Researcher: The target is tubulin-specific chaperone A from Aculeata.

Target sequence: MLTQIININVVIVHFVFETGVVKRLAKEKVTYEKEAAQQREKVQKLKEQDKDGYDIKKQEEVLQESLMMVPDCERRLVKAFEELKNILETEQDLKEVEDYIEAQKVLQEAEAQLPKEGEMLQMC

Starting binder: QNERRRERYSDEDLLEEFKAFLGALERAMENMIEENPSISVESLMELFNELFEEFIQAFDFSEKQKEILEKMWKKELPELEKKIKELKAKQ

A model of the two together, with the target as the first chain:
Amino acid sequence: MLTQIININVVIVHFVFETGVVKRLAKEKVTYEKEAAQQREKVQKLKEQDKDGYDIKKQEEVLQESLMMVPDCERRLVKAFEELKNILETEQDLKEVEDYIEAQKVLQEAEAQLPKEGEMLQMC
Amino acid sequence: QNERRRERYSDEDLLEEFKAFLGALERAMENMIEENPSISVESLMELFNELFEEFIQAFDFSEKQKEILEKMWKKELPELEKKIKELKAKQ
């Protein structure tokens, strides 16, 4: 109830930083995925070069850390995406406001980084 | 857990988010004064400080990053106060 007394202009400020959260998480997920892919190639190259097992193990540990970041970032992205989407559905009277339009754009762009229901089921 | 991800936000990322926050605040300020020209300077400044605190808690910023943002905020507060007074005088 107290938050519903807040001026509509304050709601728009909250729009802006919730939009930033979604945008950042989507960007970070892509970054972690790229890091993991690059690290996997690095480990494979070291194995093909018959490098020392200790060096390979160190690089595999880096790979594992990168791999762990992806699902965590994705889970946080799903939550932030749903929160922003719900705000936009609730505040449709603001749809001509520039910050609302930007939030829609960010959601549309971030949607590609969400887990797909079919892909999640098929990965079992 | 989240401490490792805090180190991955660049200074450029901090600046981008802070500028977006300031822009939103300034638009809100203009609208609120237009809607209620008698709103006090003190009330708006208090609200803006509360919103800044919410902003820095909404992201997984490191303690170092929060200190950087707080320094930026301290520099902006006098400018925001000046703008409030100018806008109120225009009505």

All structures and binding effects discussed here are computed predictions, not experimental measurements.

What does Glu17Trp, in the binder's first helix, do?

Modeller: It is predicted to bind far more weakly. Glu17 lies against target Gly20 and Arg24 and forms a salt bridge with the arginine, whereas the variant cannot be placed reliably. Trading that charge pair for a bulky, neutral ring is the likely cause.

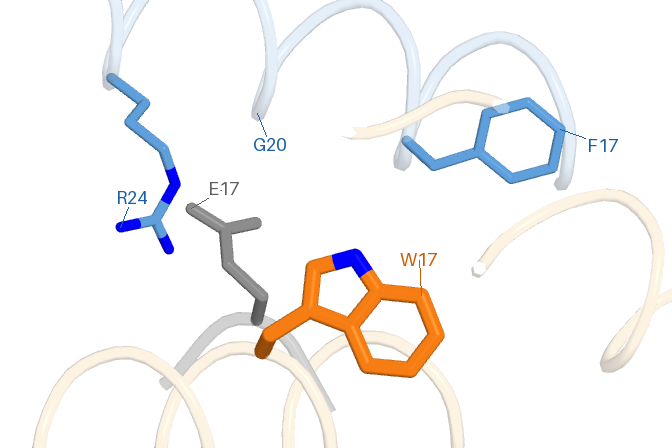
Glu17Trp, with the old side chain gray, the new one orange, and target Phe17, Gly20 and Arg24 blue. Only one of the repeated predictions is pictured each time, with dashes for its possible hydrogen bonds; a bond that most other predictions lack is treated as absent in the text.

Researcher: What about Arg4Leu/Leu51Ala?

Modeller: The pair comes out far behind in the prediction, with no dependable binding position. Arg4, in the binder's opening loop, only grazes target Glu65, while Leu51, in the second helix, rests on target Val13. Alanine may leave a hydrophobic gap, but either substitution could be responsible.

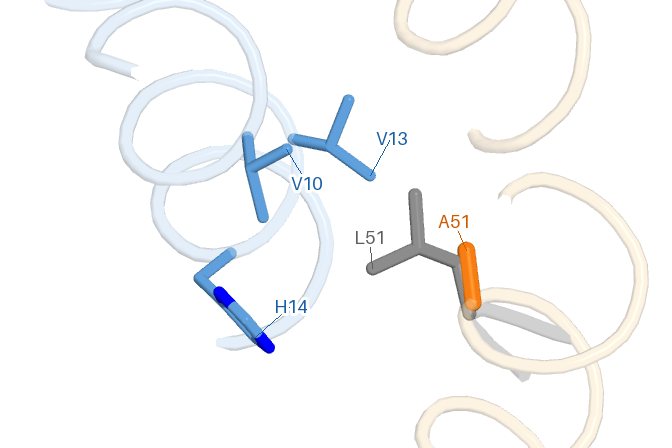
Leu51Ala beside target Val10, Val13 and His14.

Researcher: And Arg5Tyr, in that opening loop?

Modeller: This is predicted to bind more tightly and becomes the best design so far. Neither side chain holds a steady contact with the target at this step, so the contacts do not explain the gain.

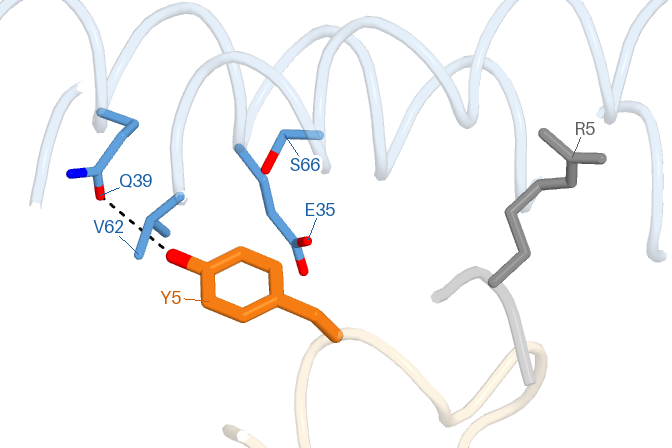
Arg5Tyr with target Glu35, Gln39, Val62 and Ser66.

Researcher: Keeping Tyr5, how does Phe59Asn in the second helix fare?

Modeller: Predicted binding is weaker. Phe59 covers target Phe17, Gly20 and Val21, while the small, polar asparagine only brushes Phe17 and Val21. The binder shifts and loses contacts with target Arg24 and Glu28, suggesting that the ring helps hold it in place.

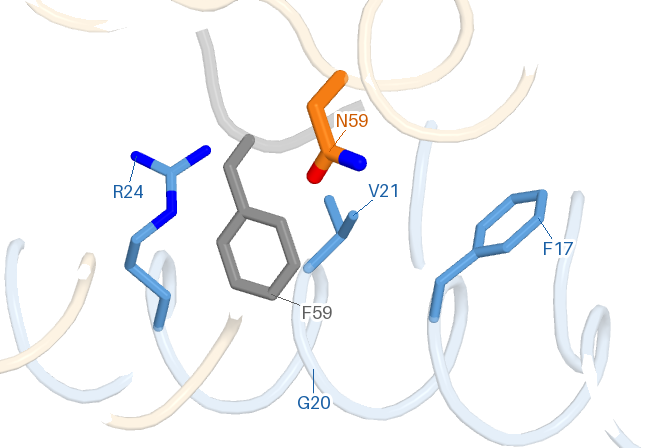
Phe59Asn beside target Phe17, Gly20, Val21 and Arg24.

Researcher: What does Glu35Lys/Phe59Asn give?

Modeller: It comes out behind in the prediction. Binder Glu35, in the first helix, hydrogen-bonds to target Asn9, whereas lysine leans on target Ile5. Asn59 retains only target Val21 from the ring's contacts. The shifted binder gains loop contacts but loses salt bridges from Asp13 and Glu16 to target Arg24.

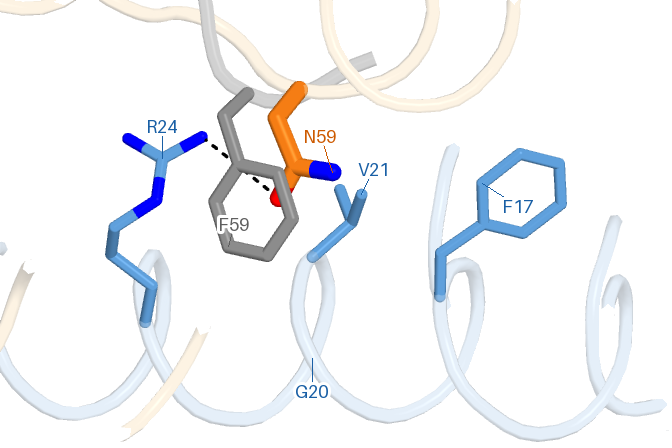
Phe59Asn with target Phe17, Gly20, Val21 and Arg24.

Researcher: And Ala20Thr/Leu47Ile, one in each helix?

Modeller: Together they come out ahead in the prediction, and both join Tyr5 in the best design so far. Thr20, like alanine, only skims target Val16, and Ile47 touches target Val10 less than leucine does. However, binder Met32 and Leu51 now settle against Val10, and binder Glu54 against target Phe17. The benefit may be indirect, and neither substitution can be credited alone.

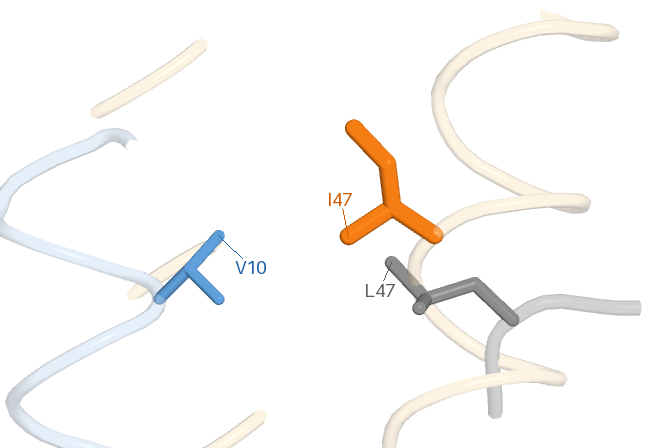
Leu47Ile beside target Val10.

Researcher: On that design, what does Glu17Trp/Leu51Met do?

Modeller: Modelled binding is much weaker. The binder sits differently: position 17 leaves target Arg24 for target Phe17, and position 51 leaves target Val10 and Val13 for Ile6. Glu17Trp is damaging alone in the first step, so methionine's share is unclear.

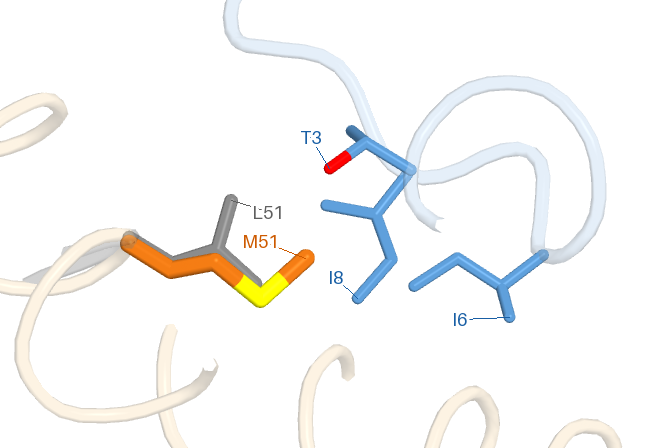
Leu51Met with target Thr3, Ile6 and Ile8.

Researcher: How about Ala28Ile/Phe59Val?

Modeller: That falls far behind in the prediction, and no reliable arrangement emerges. Ala28, in the first helix, sits against target Asn9, where isoleucine may be too bulky. Valine probably cannot span target Phe17, Gly20 and Val21 as Phe59 does. This step cannot separate the effects.

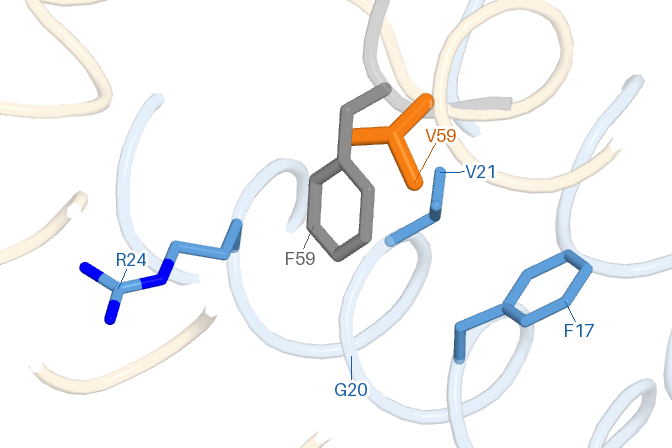
Phe59Val with target Phe17, Gly20, Val21 and Arg24.

Researcher: What happens with Arg6Ser/Phe55Leu?

Modeller: The variant is predicted to bind more weakly. In the loop, Arg6's salt bridge to target Glu35 becomes a hydrogen bond from serine. In the second helix, Leu55 keeps the contact with target Phe17 and adds His14. The binder shifts, though, and its Tyr9 and Asp13 lose interactions with target Arg24, which new contacts apparently do not offset.

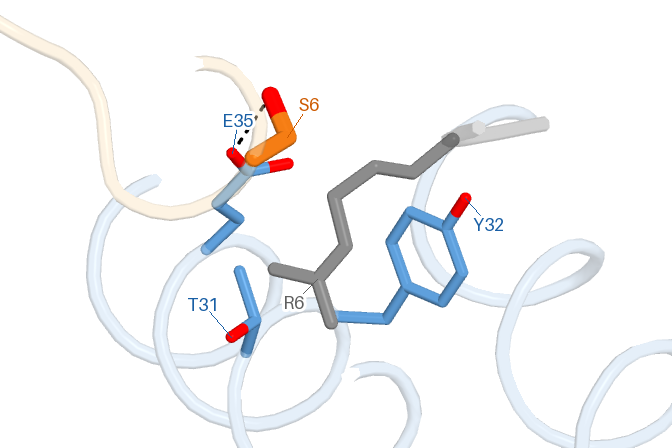
Arg6Ser with target Thr31, Tyr32 and Glu35.

Researcher: And Phe55Tyr by itself?

Modeller: It comes out far behind in the prediction. Either ring meets target Phe17, but with tyrosine the binder moves, and its Asp13 and Glu16 lose their salt bridges to target Arg24. The added hydroxyl may fit poorly in this nonpolar contact.

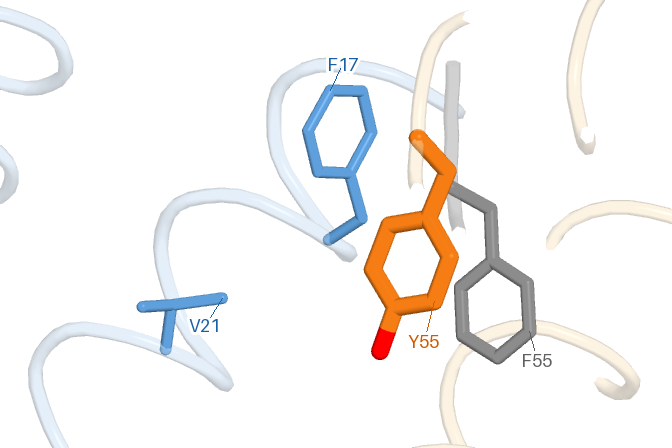
Phe55Tyr beside target Phe17 and Val21.

Researcher: What of Asn2Pro/Phe59Asn?

Modeller: Weaker binding is predicted. Loop position 2 has no lasting target contact either way. Asn59 gives up the hydrophobic patch and hydrogen-bonds to target Arg24, which loses its salt bridges to binder Asp13 and Glu16. Asp13 pairs with target Lys27 instead. The outcome agrees with Phe59Asn alone.

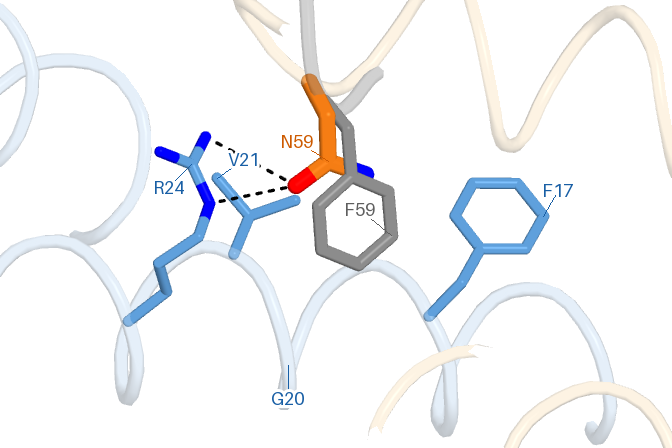
Phe59Asn near target Phe17, Gly20, Val21 and Arg24.

Researcher: How does Leu25Val, in the first helix, compare?

Modeller: Predicted binding is about the same, so Leu25 stays. Both side chains only graze target Val13, which may be why shortening this one matters little.

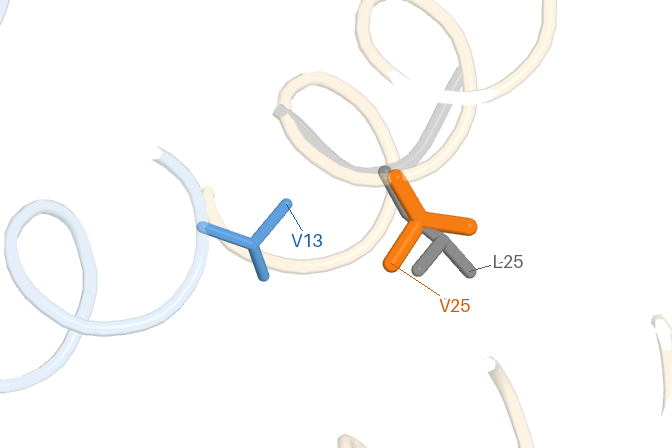
Leu25Val beside target Val13.

Researcher: And Glu54Leu, in the second helix?

Modeller: It comes out level in the prediction and is not kept. Leucine loses glutamate's hydrogen bond to target His14, stays against target Phe17 and reaches target Leu2. The added nonpolar contact may balance the lost polar one.

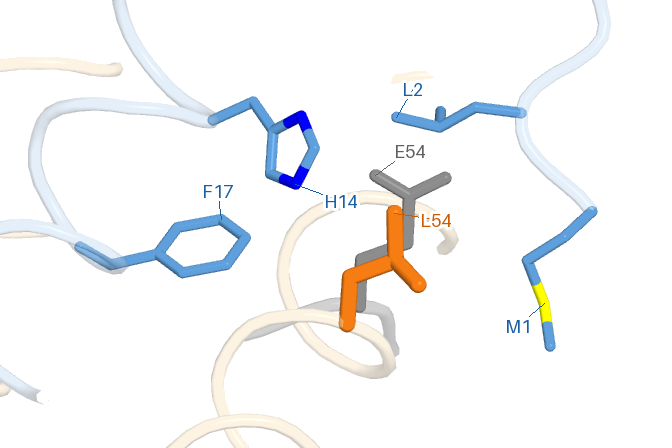
Glu54Leu with target Met1, Leu2, His14 and Phe17.

Researcher: What does Tyr5Trp do?

Modeller: The prediction is essentially unchanged, and Tyr5 stays. In the best design so far, tyrosine lies against target Met69, and tryptophan does likewise. Either aromatic ring seems to suit that methionine.

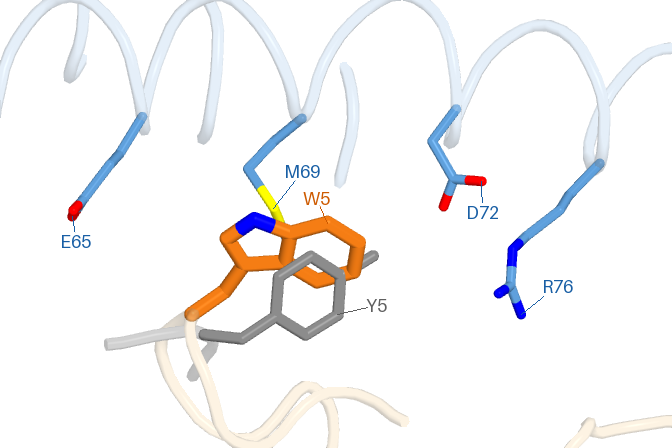
Tyr5Trp with target Glu65, Met69, Asp72 and Arg76.

Researcher: And Ile39Leu, in the loop between the helices?

Modeller: It makes no appreciable difference to predicted binding, so Ile39 remains. The swap is conservative, and neither residue steadily engages the target.

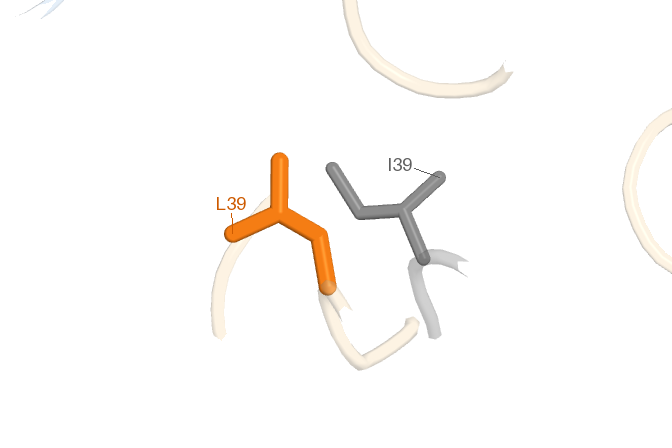
Ile39Leu, with no target residue near enough to draw.

Researcher: What about Leu51Phe?

Modeller: This is predicted to bind far more weakly. Phenylalanine still meets target Val10 and Val13, but binder Phe21 and Ala24 lose contact with Val13, and binder Ala28 with target Asn9. The larger ring may prop the first helix away from the target.

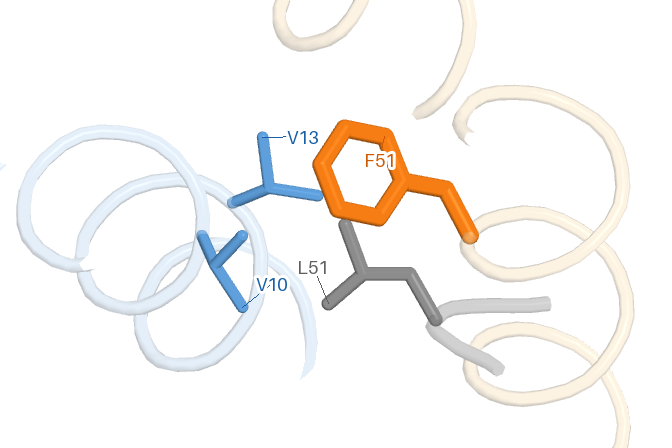
Leu51Phe beside target Val10 and Val13.

Researcher: How does Arg4Phe/Glu17Phe fare?

Modeller: The prediction puts it far behind. Salt bridges from Arg4 to target Glu65 and from Glu17 to target Arg24 both vanish. The binder adopts another position, with its Phe4 unengaged and its new Phe17 against the target's Phe17. This fits a need for an acid at binder position 17, though Arg4Phe may contribute.

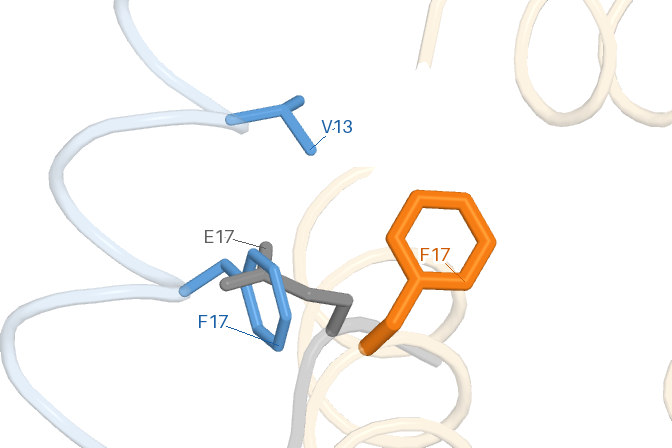
Glu17Phe with target Val13 and Phe17.

Researcher: And Phe21Leu, in the first helix?

Modeller: Modelled binding is about equal, and Phe21 is retained. Leucine only brushes target Val13 and Phe17, where the ring sits snugly. Compensation may come from binder Leu25 closing onto Val13 and binder Arg8 engaging target Asp72 and Arg76.

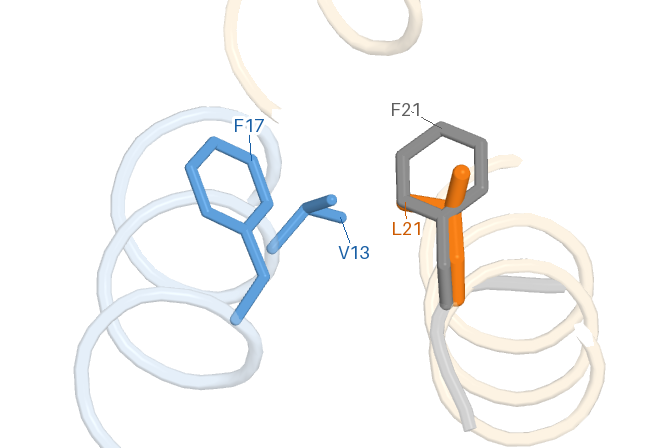
Phe21Leu beside target Val13 and Phe17.

Researcher: What does Asp13Pro/Glu35Arg give?

Modeller: Far weaker binding is predicted, with no trustworthy placement. Proline removes the charge that pairs Asp13 with target Arg24 and may distort the first helix. Arginine reverses the charge where binder Glu35 hydrogen-bonds to target Asn9. Either could matter.

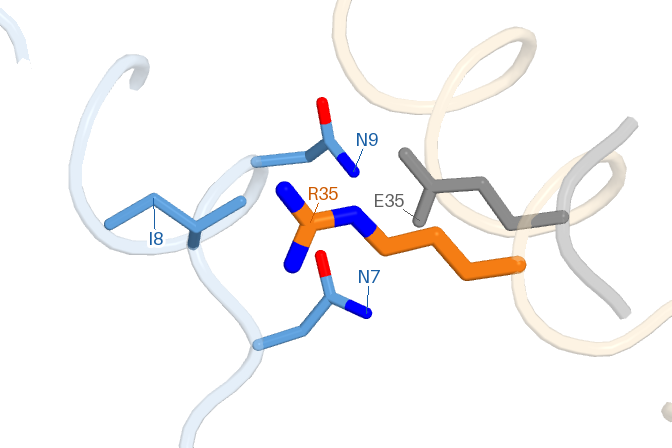
Glu35Arg with target Asn7, Ile8 and Asn9.

Researcher: Which design is best overall?

Modeller: The one carrying Arg5Tyr/Ala20Thr/Leu47Ile, which comes out far ahead of the starting binder in the prediction.

Final binder: QNERYRERYSDEDLLEEFKTFLGALERAMENMIEENPSISVESLMEIFNELFEEFIQAFDFSEKQKEILEKMWKKELPELEKKIKELKAKQ

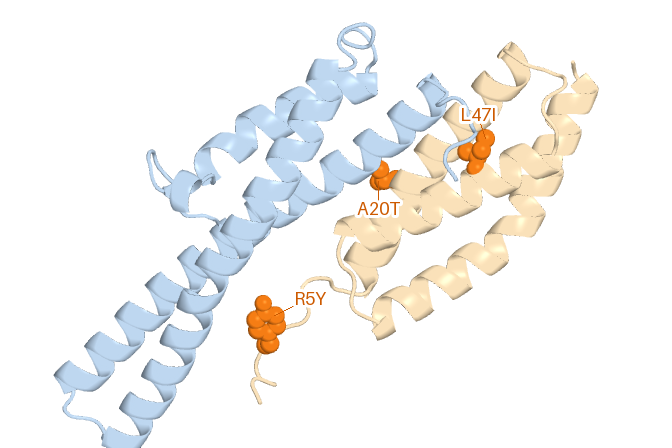
The whole final complex, with the target pale blue, the binder pale orange and side chains that differ from the start as orange spheres.

Researcher: What does this target want from a binder?

Modeller: The predictions favor a closely fitted hydrophobic face over target Val10, Val13, Phe17, Gly20 and Val21. On the binder, that means leucine at 51 and phenylalanine at 55 and 59. Small Ala24 and Ala28 sit close to the target helix, while binder Asn31 and Glu35 hydrogen-bond to target Asn9, though none of these four is varied alone.

They also favor acidic side chains around target Arg24, supplied by binder Asp13, Glu16 and Glu17, with the clearest evidence for Glu17. In the binder's loop, Arg4, Arg6 and Arg8 pair with target Glu65, Glu35 and Glu28 respectively, and an aromatic residue is preferred to arginine at position 5. Thr20 and Ile47 are favored as a pair, while binder positions 21, 25, 39 and 54 tolerate the aliphatic replacements tried.

The predictions argue against aromatic rings at binder positions 17 and 51, tyrosine at 55 and asparagine at 59. Even a substitution that keeps its own contacts can weaken predicted binding when contacts elsewhere are lost.